A Nanobody Interface on a GIY-YIG Domain

A phenylalanine set in a strand, with two leucines close by, gives this site a hydrophobic center, around which lie charged residues and the faces of helices. The target is a GIY-YIG domain-containing protein from a Marinilabiliales bacterium, possibly a single domain of it, and the binder is a nanobody. All structures and binding effects described here are computed, and none has been measured.

Target sequence: MKTMYVYILQCNDSTYYTGVTNDIERRLAEHSSGVNKTCYTYKRRPVKLLFFESYSDAVIAIEYEKKIKRWSRRKKEALIKGEYESLPKLSKKHFKS

Starting nanobody: QVQLQESGGGLVQPGGSLRLSCAASGTVDELYIMGWYRQAPGKERELVASIQNDGSTKYAESVEGRFTISRDNVKNTLYLQMNSLKPEDTAMYYCRDISTMSWGQGTQVTVSS

This is the structural model for those sequences.
């Protein structure tokens, strides 16, 4: 099992970037140093890591990243603050008994 | 820029306890993700514990059950309660604002008879 991280950055222009990675420390350093000049964050540095969550299943992590990146700003802010009651249910984690 | 100052390190016997503090100052807007790292001589700096705004925490396997990370968002202060200390916990301990990749200057913890 390989741990995957879904994360949210705040960019210099106050926009949010959602991503997924297997190494959060390395990925944050890459965003901050500008290794990938075609990345959305390159022209919007400095960036600030506001949230991350670990998942043991890469397919689940990628699925959640895709859903979260399409969320409104308000929903992303609720996630960052831990205000989960106002958020859409992430279906794979809440199966019936 | 956030400025981080650690305190609370010292010399302690095996089995003892210490509480580390990290005061954040400067242009502090909000501290989203904070952590404690440590570096023993000749080793790489490693994450000991982290805490983020949603209340979630993570611990290195070697310290889980013995160390507790916490923070006071009103005082902008991060804590590490270290119980049941062992000689292998001897290291320089660093506070870090993980969100901005900013480091404190470190406080020494030495566990020795």
């Amino acid at each position: 099992m390989k741990t995957m991280y879904v994360y949210i950055l705040q960019c210099n222009d106050s926009t949010y970037y959602t991503g997924v990675t297997n190494d959060i420390e390395r990925r944050l350093a890459e965003h901050s140093s500008g290794v990938n000049k075609t990345c959305y964050t390159y022209k919007r540095r400095p960036v600030k890591l506001l949230f991350f969550e670990s998942y043991s299943d890469a397919v689940i992590a990628i699925e959640y990243e895709k859903k979260i990146k399409r969320w409104s700003r308000r929903k992303k802010e609720a996630l960052i603050k831990g205000e989960y009651e106002s958020l859409p249910k992430l279906s794979k984690k809440h199966f019936k008994s | 820029q956030v400025q981080l100052q650690e305190s609370g390190g010292g010399l302690v016997q095996p089995g003892g306890s210490l509480r580390l503090s990290c005061a954040a100052s400067g242009t502090v807007d909000e501290l989203y993700i904070m952590g404690w790292y440590r570096q023993a001589p000749g080793k790489e700096r490693e994450l000991v514990a982290s805490i983020q705004n949603d209340g979630s925490t993570k611990y290195a396997e070697s310290v889980e059950g013995r160390f507790t990370i916490s923070r006071d968002n009103v005082k902008n202060t991060l804590y590490l309660q270290m119980n049941s200390l062992k000689p292998e916990d001897t290291a320089m301990y660093y506070c870090r604002d993980i969100s901005t990749m900013s480091w404190g200057q470190g406080t020494q913890v030495t566990v020795s008879s």

Numbering is sequential along each chain rather than following an antibody scheme. At the start, the binder's Tyr32 and Ile33 in CDR1 cover the target's Lys48 to Phe52 stretch, and Gln52 in CDR2 hydrogen-bonds to the backbone of target Phe52. In CDR3, Ser99 bonds to the backbone of target Leu49, while Arg96 forms a salt bridge with target Glu25, which also hydrogen-bonds to framework Tyr37. Every mutation is in the binder, and each mutant is compared with the working design, the best one up to that point.

(1) Met101 to Gln is predicted to improve binding. This CDR3 methionine lies against Leu28 and Ala29 of a target helix. Glutamine gives up Ala29 but keeps Leu28 and adds a hydrogen bond to target Ser32. A side chain of similar length with a polar tip appears to suit a surface where a hydroxyl adjoins a hydrophobic patch. The mutant becomes the working design.

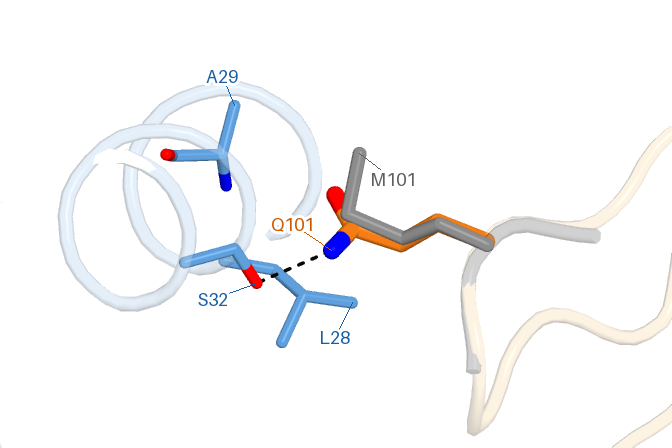
Met101 to Gln, with the old side chain in gray, the new one in orange, and target Leu28, Ala29 and Ser32 in blue. The close-ups each come from a single predicted structure, whose polar contacts are dashed; a bond that most other predictions lack is treated as absent in the text.

(2) Ile33 to Val in CDR1, together with Asn53 to Leu in CDR2, is computed to be strongly favorable. Valine retains target Leu49 and Phe52 but leaves Leu50 and Phe51. Where the asparagine only grazes target Ile80 and Lys81, leucine rests on Lys81, plausibly along its aliphatic stem. Binder Thr100 loosens from target Lys48. Neither mutation is tested alone, so the gain belongs to the pair, and both are carried forward.

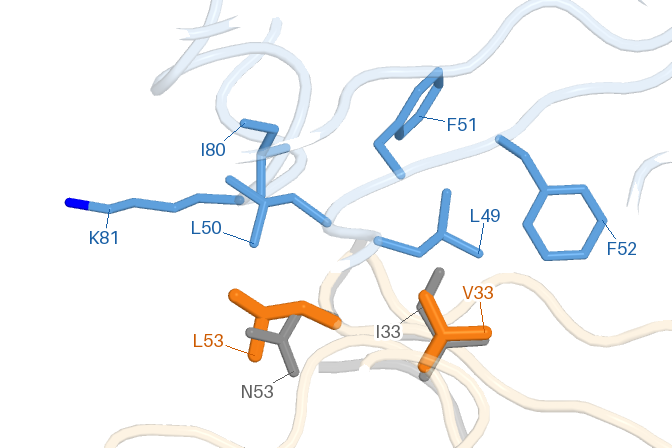
Ile33 to Val and Asn53 to Leu, with target Leu49 to Phe52, Ile80 and Lys81.

(3) Ser99 to Tyr is predicted to impair binding severely. The CDR3 serine sits against target Lys48 and Leu49 and hydrogen-bonds to the Leu49 backbone, partly through its own main chain. With tyrosine, no reliable arrangement of the complex emerges. Main-chain pairing demands a close approach, which probably leaves no room for a ring. Serine stays.

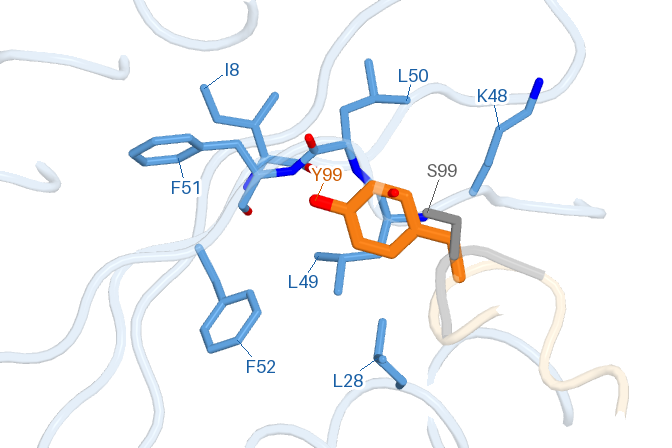
Ser99 to Tyr, overlaid on the earlier design's pose, with target Leu28 and Lys48 to Phe52.

(4) Ser56 to Asn leaves predicted binding about the same. The CDR2 serine has no stable partner, whereas asparagine hydrogen-bonds to target Glu53, and binder Thr100 returns to target Lys48. A bond at the rim may do little more than replace one made with water. The mutation is not adopted.

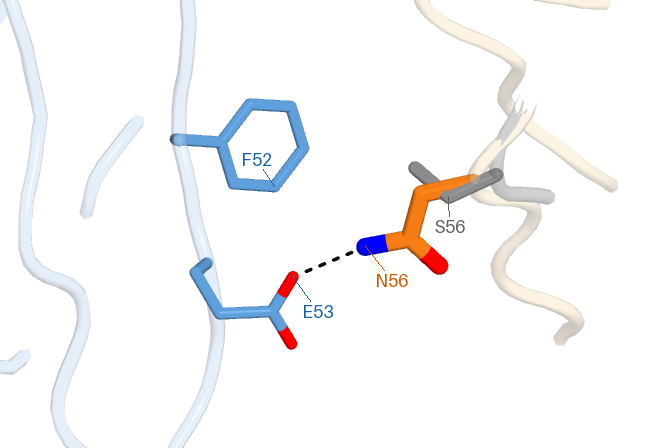
Ser56 to Asn, with target Phe52 and Glu53.

(5) Glu30 to Tyr is computed to be neutral. In CDR1 the glutamate makes no lasting contact, while the tyrosine ring reaches target Lys81. Binder Gln52 also settles on target Phe52, and Thr100 on target Lys48. These added contacts bring no evident benefit, and the working design keeps Glu30.

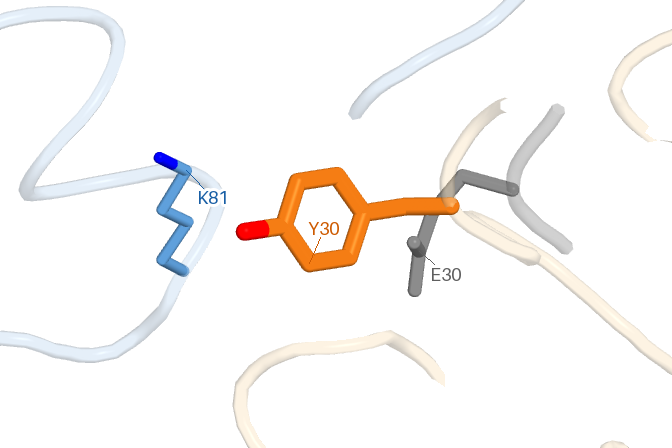
Glu30 to Tyr, with target Lys81.

(6) Ser50 to Ala has no appreciable effect on predicted binding. The CDR2 serine just brushes target Phe52; alanine loses that touch, while binder Gln52 lies against the same ring. The hydroxyl seems to contribute little, but removing it gains nothing, so Ser50 remains.

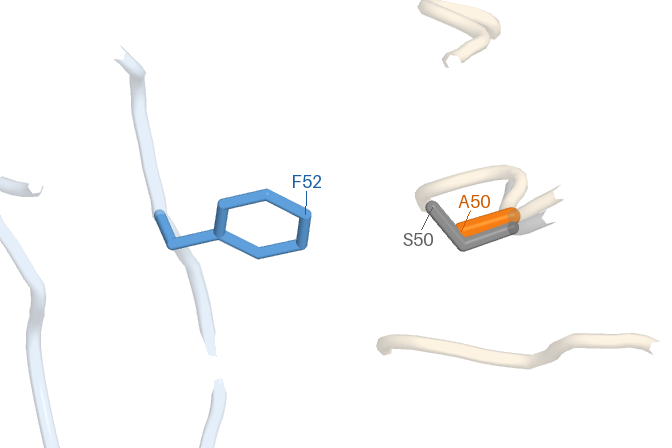
Ser50 to Ala, with target Phe52.

(7) Tyr32 to Trp is computed to be unfavorable. The CDR1 tyrosine spans target Lys48, Leu50 and Ile80, and tryptophan holds only Leu50 and Ile80. Binder Val33 picks up target Leu50, but Ser99 loses its packing on target Leu49. The larger ring may fit this patch less well and disturb the nearby CDR3. The mutant is set aside.

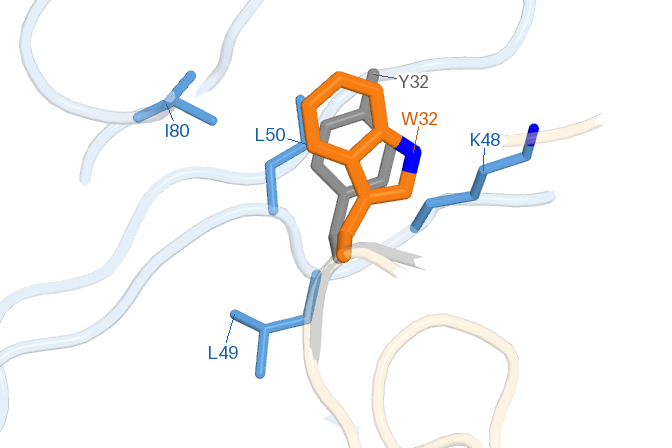
Tyr32 to Trp, with target Lys48, Leu49, Leu50 and Ile80.

(8) Tyr32 to Gly, combined with Thr100 to Ser, is predicted to impair binding greatly. Glycine removes the ring that covers target Lys48, Leu50 and Ile80, and serine trims a CDR3 residue only lightly in touch with Lys48. The mutant cannot be placed on the target with confidence. Loss of the ring is the likelier cause, although the two effects cannot be separated. Neither mutation is kept.

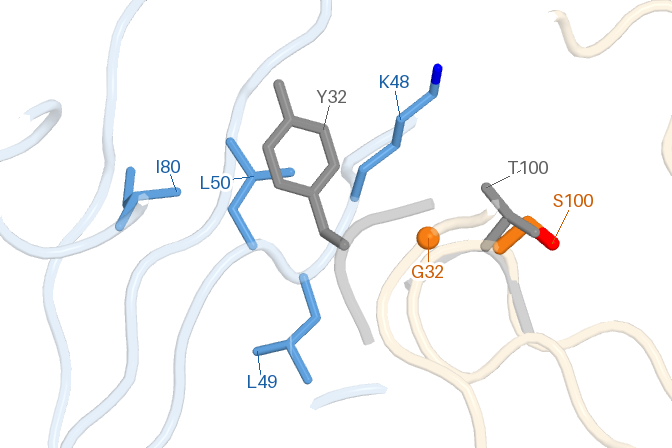
Tyr32 to Gly and Thr100 to Ser, with target Lys48, Leu49, Leu50 and Ile80.

(9) Arg96 to Phe is computed to be highly unfavorable. The CDR3 arginine pairs with the carboxylate of target Glu25, and with phenylalanine the model finds no dependable binding mode. A nonpolar ring can offer this acid neither charge nor hydrogen bonds, which probably explains the loss. Arginine is retained.

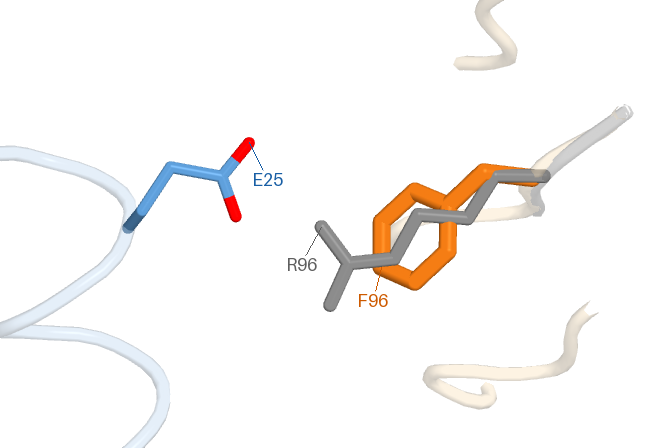
Arg96 to Phe, superimposed on the earlier design's pose, with target Glu25.

(10) Ser99 to Trp is predicted to impair binding sharply. In place of serine's close fit against target Lys48 and the Leu49 backbone, tryptophan yields no trustworthy pose. The agreement with tyrosine supports the inference that bulk here keeps the two main chains apart. The working design is unchanged.

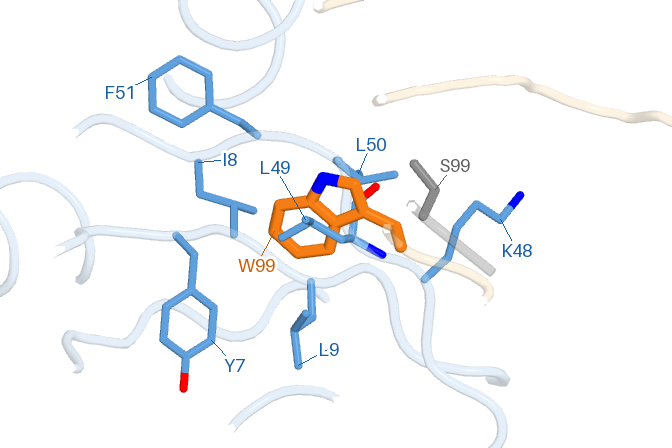
Ser99 to Trp, laid over the earlier design's pose, with target Ile8 and Lys48 to Phe51.

(11) Asp54 to Ser is computed to be favorable. The CDR2 aspartate hydrogen-bonds to target Tyr84, whereas serine only skims Ile80, Lys81, Gly82 and Tyr84. Elsewhere, binder Gln52 gains packing on target Phe52, and Thr100 on target Lys48, though neutral mutants show these contacts too. In the starting design the aspartate lies near the like charge of target Glu53, so shedding charge and some bulk may outweigh the lost bond. Ser54 enters the working design.

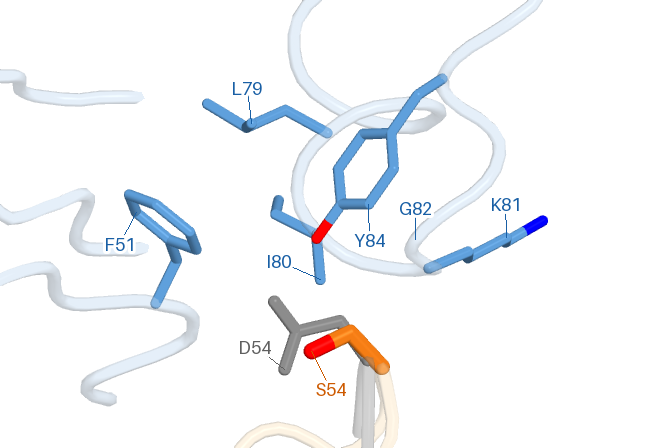
Asp54 to Ser, with target Ile80, Lys81, Gly82 and Tyr84.

(12) Ser56 to Asn, now on the Ser54 background, again makes little difference to predicted binding. Serine is in marginal contact with target Glu53, and asparagine is equally tentative with Glu53 and Tyr84. The hydrogen bond seen earlier does not appear, which suggests that it is easily lost. Ser56 stays.

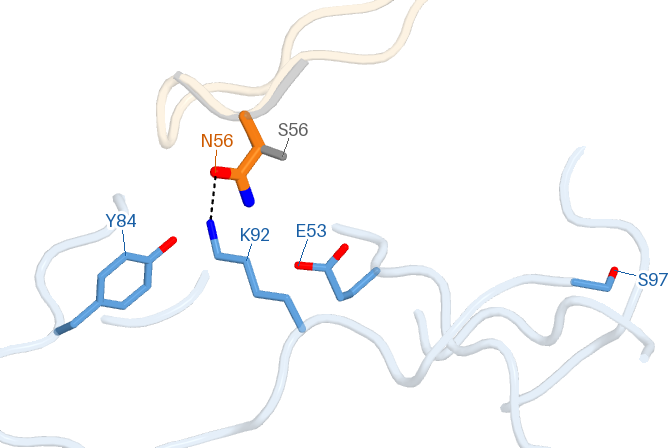
Ser56 to Asn, with target Glu53 and Tyr84.

(13) Tyr32 to Lys is predicted to impair binding. Lysine keeps target Leu50 but lets go of Lys48 and Ile80. Binder Val33 gains target Leu50, while Ser99 slips off target Lys48. A flexible chain probably cannot cover the patch as the ring does, and its charge is poorly matched to a nearby target lysine. Tyrosine is kept.

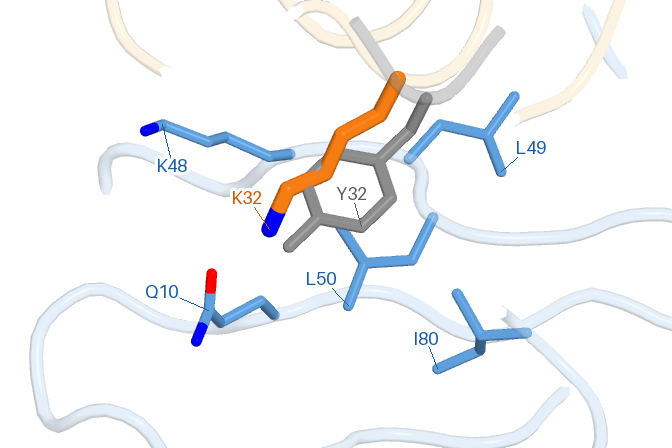
Tyr32 to Lys, with target Lys48, Leu49, Leu50 and Ile80.

(14) Glu30 to Tyr with Ser56 to Asn is computed to be essentially neutral. Tyrosine replaces an unengaged glutamate and leans on target Lys81, and asparagine turns a faint contact with target Glu53 into a hydrogen bond. These peripheral additions achieve no more together than apart, and neither is carried forward.

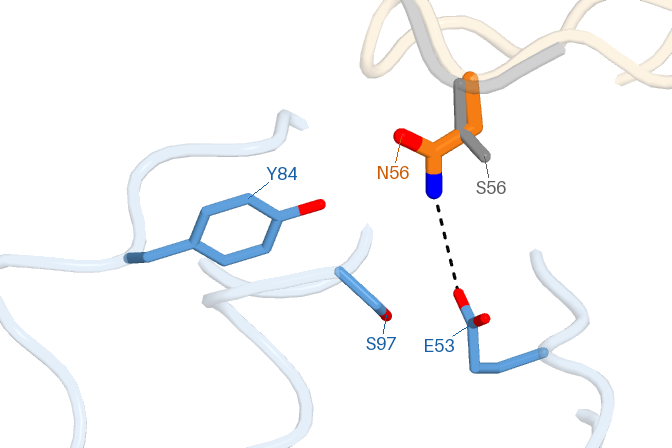
Ser56 to Asn, with target Glu53 and Tyr84.

(15) Ser54 to Val is computed to be unfavorable. Valine presses on target Lys81 and Gly82, which serine merely skims along with Ile80 and Tyr84. Closer contact is no advantage here, perhaps because a branched, nonpolar side chain crowds the backbone where the target helix gives way to a loop. Serine remains.

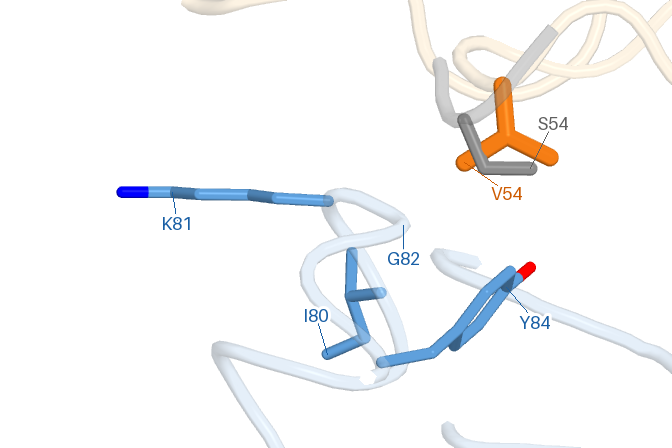
Ser54 to Val, with target Ile80, Lys81, Gly82 and Tyr84.

(16) Arg96 to Ser is predicted to impair binding. The short side chain finds no steady partner, and the salt bridge to target Glu25 disappears. Binder Gln101 also leaves target Leu28, and a salt bridge between binder Asp29 and target Lys48 is lost. The arginine thus seems to steady more than its own contact, and it stays.

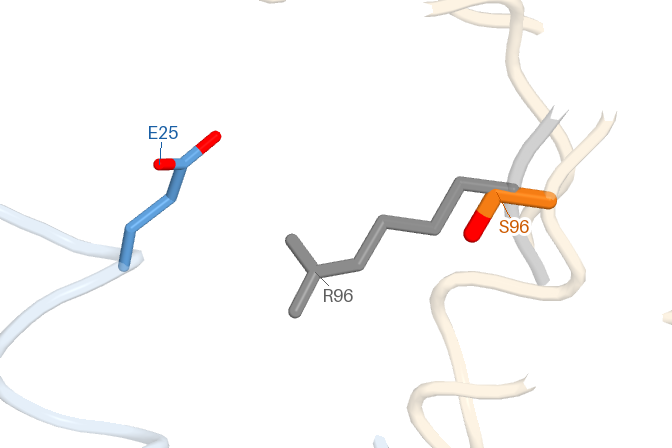
Arg96 to Ser, with target Glu25.

(17) Arg96 to Ile is computed to be strongly unfavorable. Isoleucine forfeits the bridge to target Glu25 and makes no stable contact, while binder Gln101 loses both target Leu28 and its bond to target Ser32. All the replacements at position 96 remove the positive charge, and the hydrophobic ones fare worst, possibly because they also keep water from the acid. The mutant is discarded.

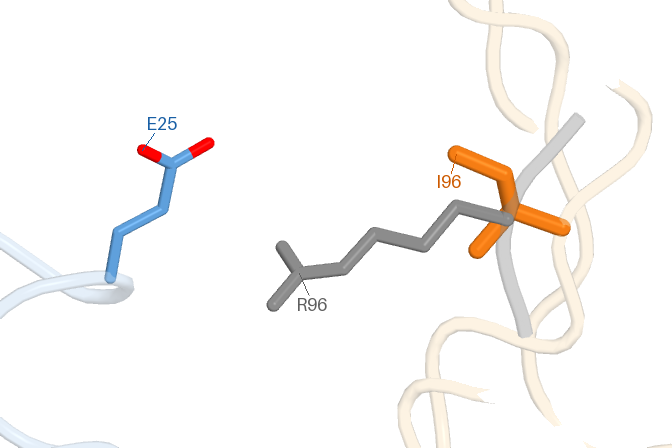
Arg96 to Ile, with target Glu25.

(18) Ser54 to Gly leaves predicted binding much as it is. Serine's light contacts around target Ile80 to Tyr84 give way to a main-chain hydrogen bond with Ile80, while binder Ser99 loses packing on target Lys48. Since glycine matches serine, and both aspartate and valine do worse, this position appears to favor a very small, uncharged residue. The working design keeps Ser54.

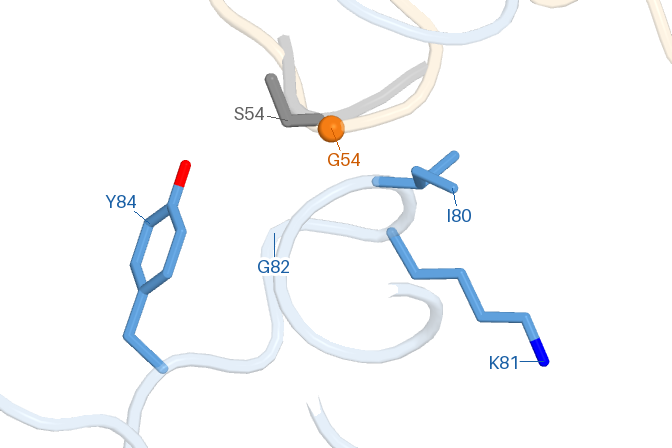
Ser54 to Gly, with target Ile80, Lys81, Gly82 and Tyr84.

The best design overall is mutant 11, which carries Ile33 to Val, Asn53 to Leu, Asp54 to Ser and Met101 to Gln. It is predicted to bind far better than the starting nanobody, and its interface is modelled with confidence.

Final nanobody: QVQLQESGGGLVQPGGSLRLSCAASGTVDELYVMGWYRQAPGKERELVASIQLSGSTKYAESVEGRFTISRDNVKNTLYLQMNSLKPEDTAMYYCRDISTQSWGQGTQVTVSS

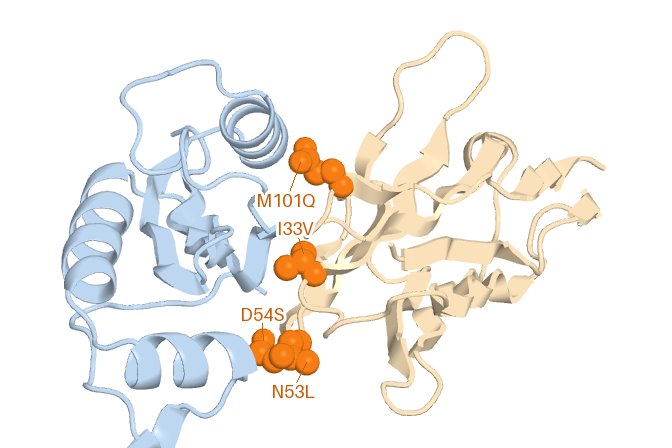
The final complex, with the target in pale blue, the binder in pale orange, and side chains that differ from the start as orange spheres.

For this target, the predictions favor a binder that holds both the Lys48 to Phe52 strand and the helix bearing Glu25. On the strand, they favor a small residue at binder position 99, where serine bonds to the Leu49 backbone, and tyrosine at 32, spanning target Lys48, Leu50 and Ile80. Binder Gln52 against target Phe52 and Asp29 paired with target Lys48 complete this face, though neither is varied. On the helix, they favor arginine at 96 opposite Glu25, accompanied by binder Tyr37, and glutamine at 101, which joins packing on target Leu28 to a hydrogen bond with target Ser32. Valine at 33 and leucine at 53 are favored as a pair, and serine or glycine suits 54.

The changes to avoid are large aromatic residues at 99, loss of the charge at 96, tryptophan or lysine at 32 (and probably glycine), and an acidic or branched side chain at 54. The mutations tried at binder positions 30, 50 and 56 bring no predicted gain, even when they add contacts.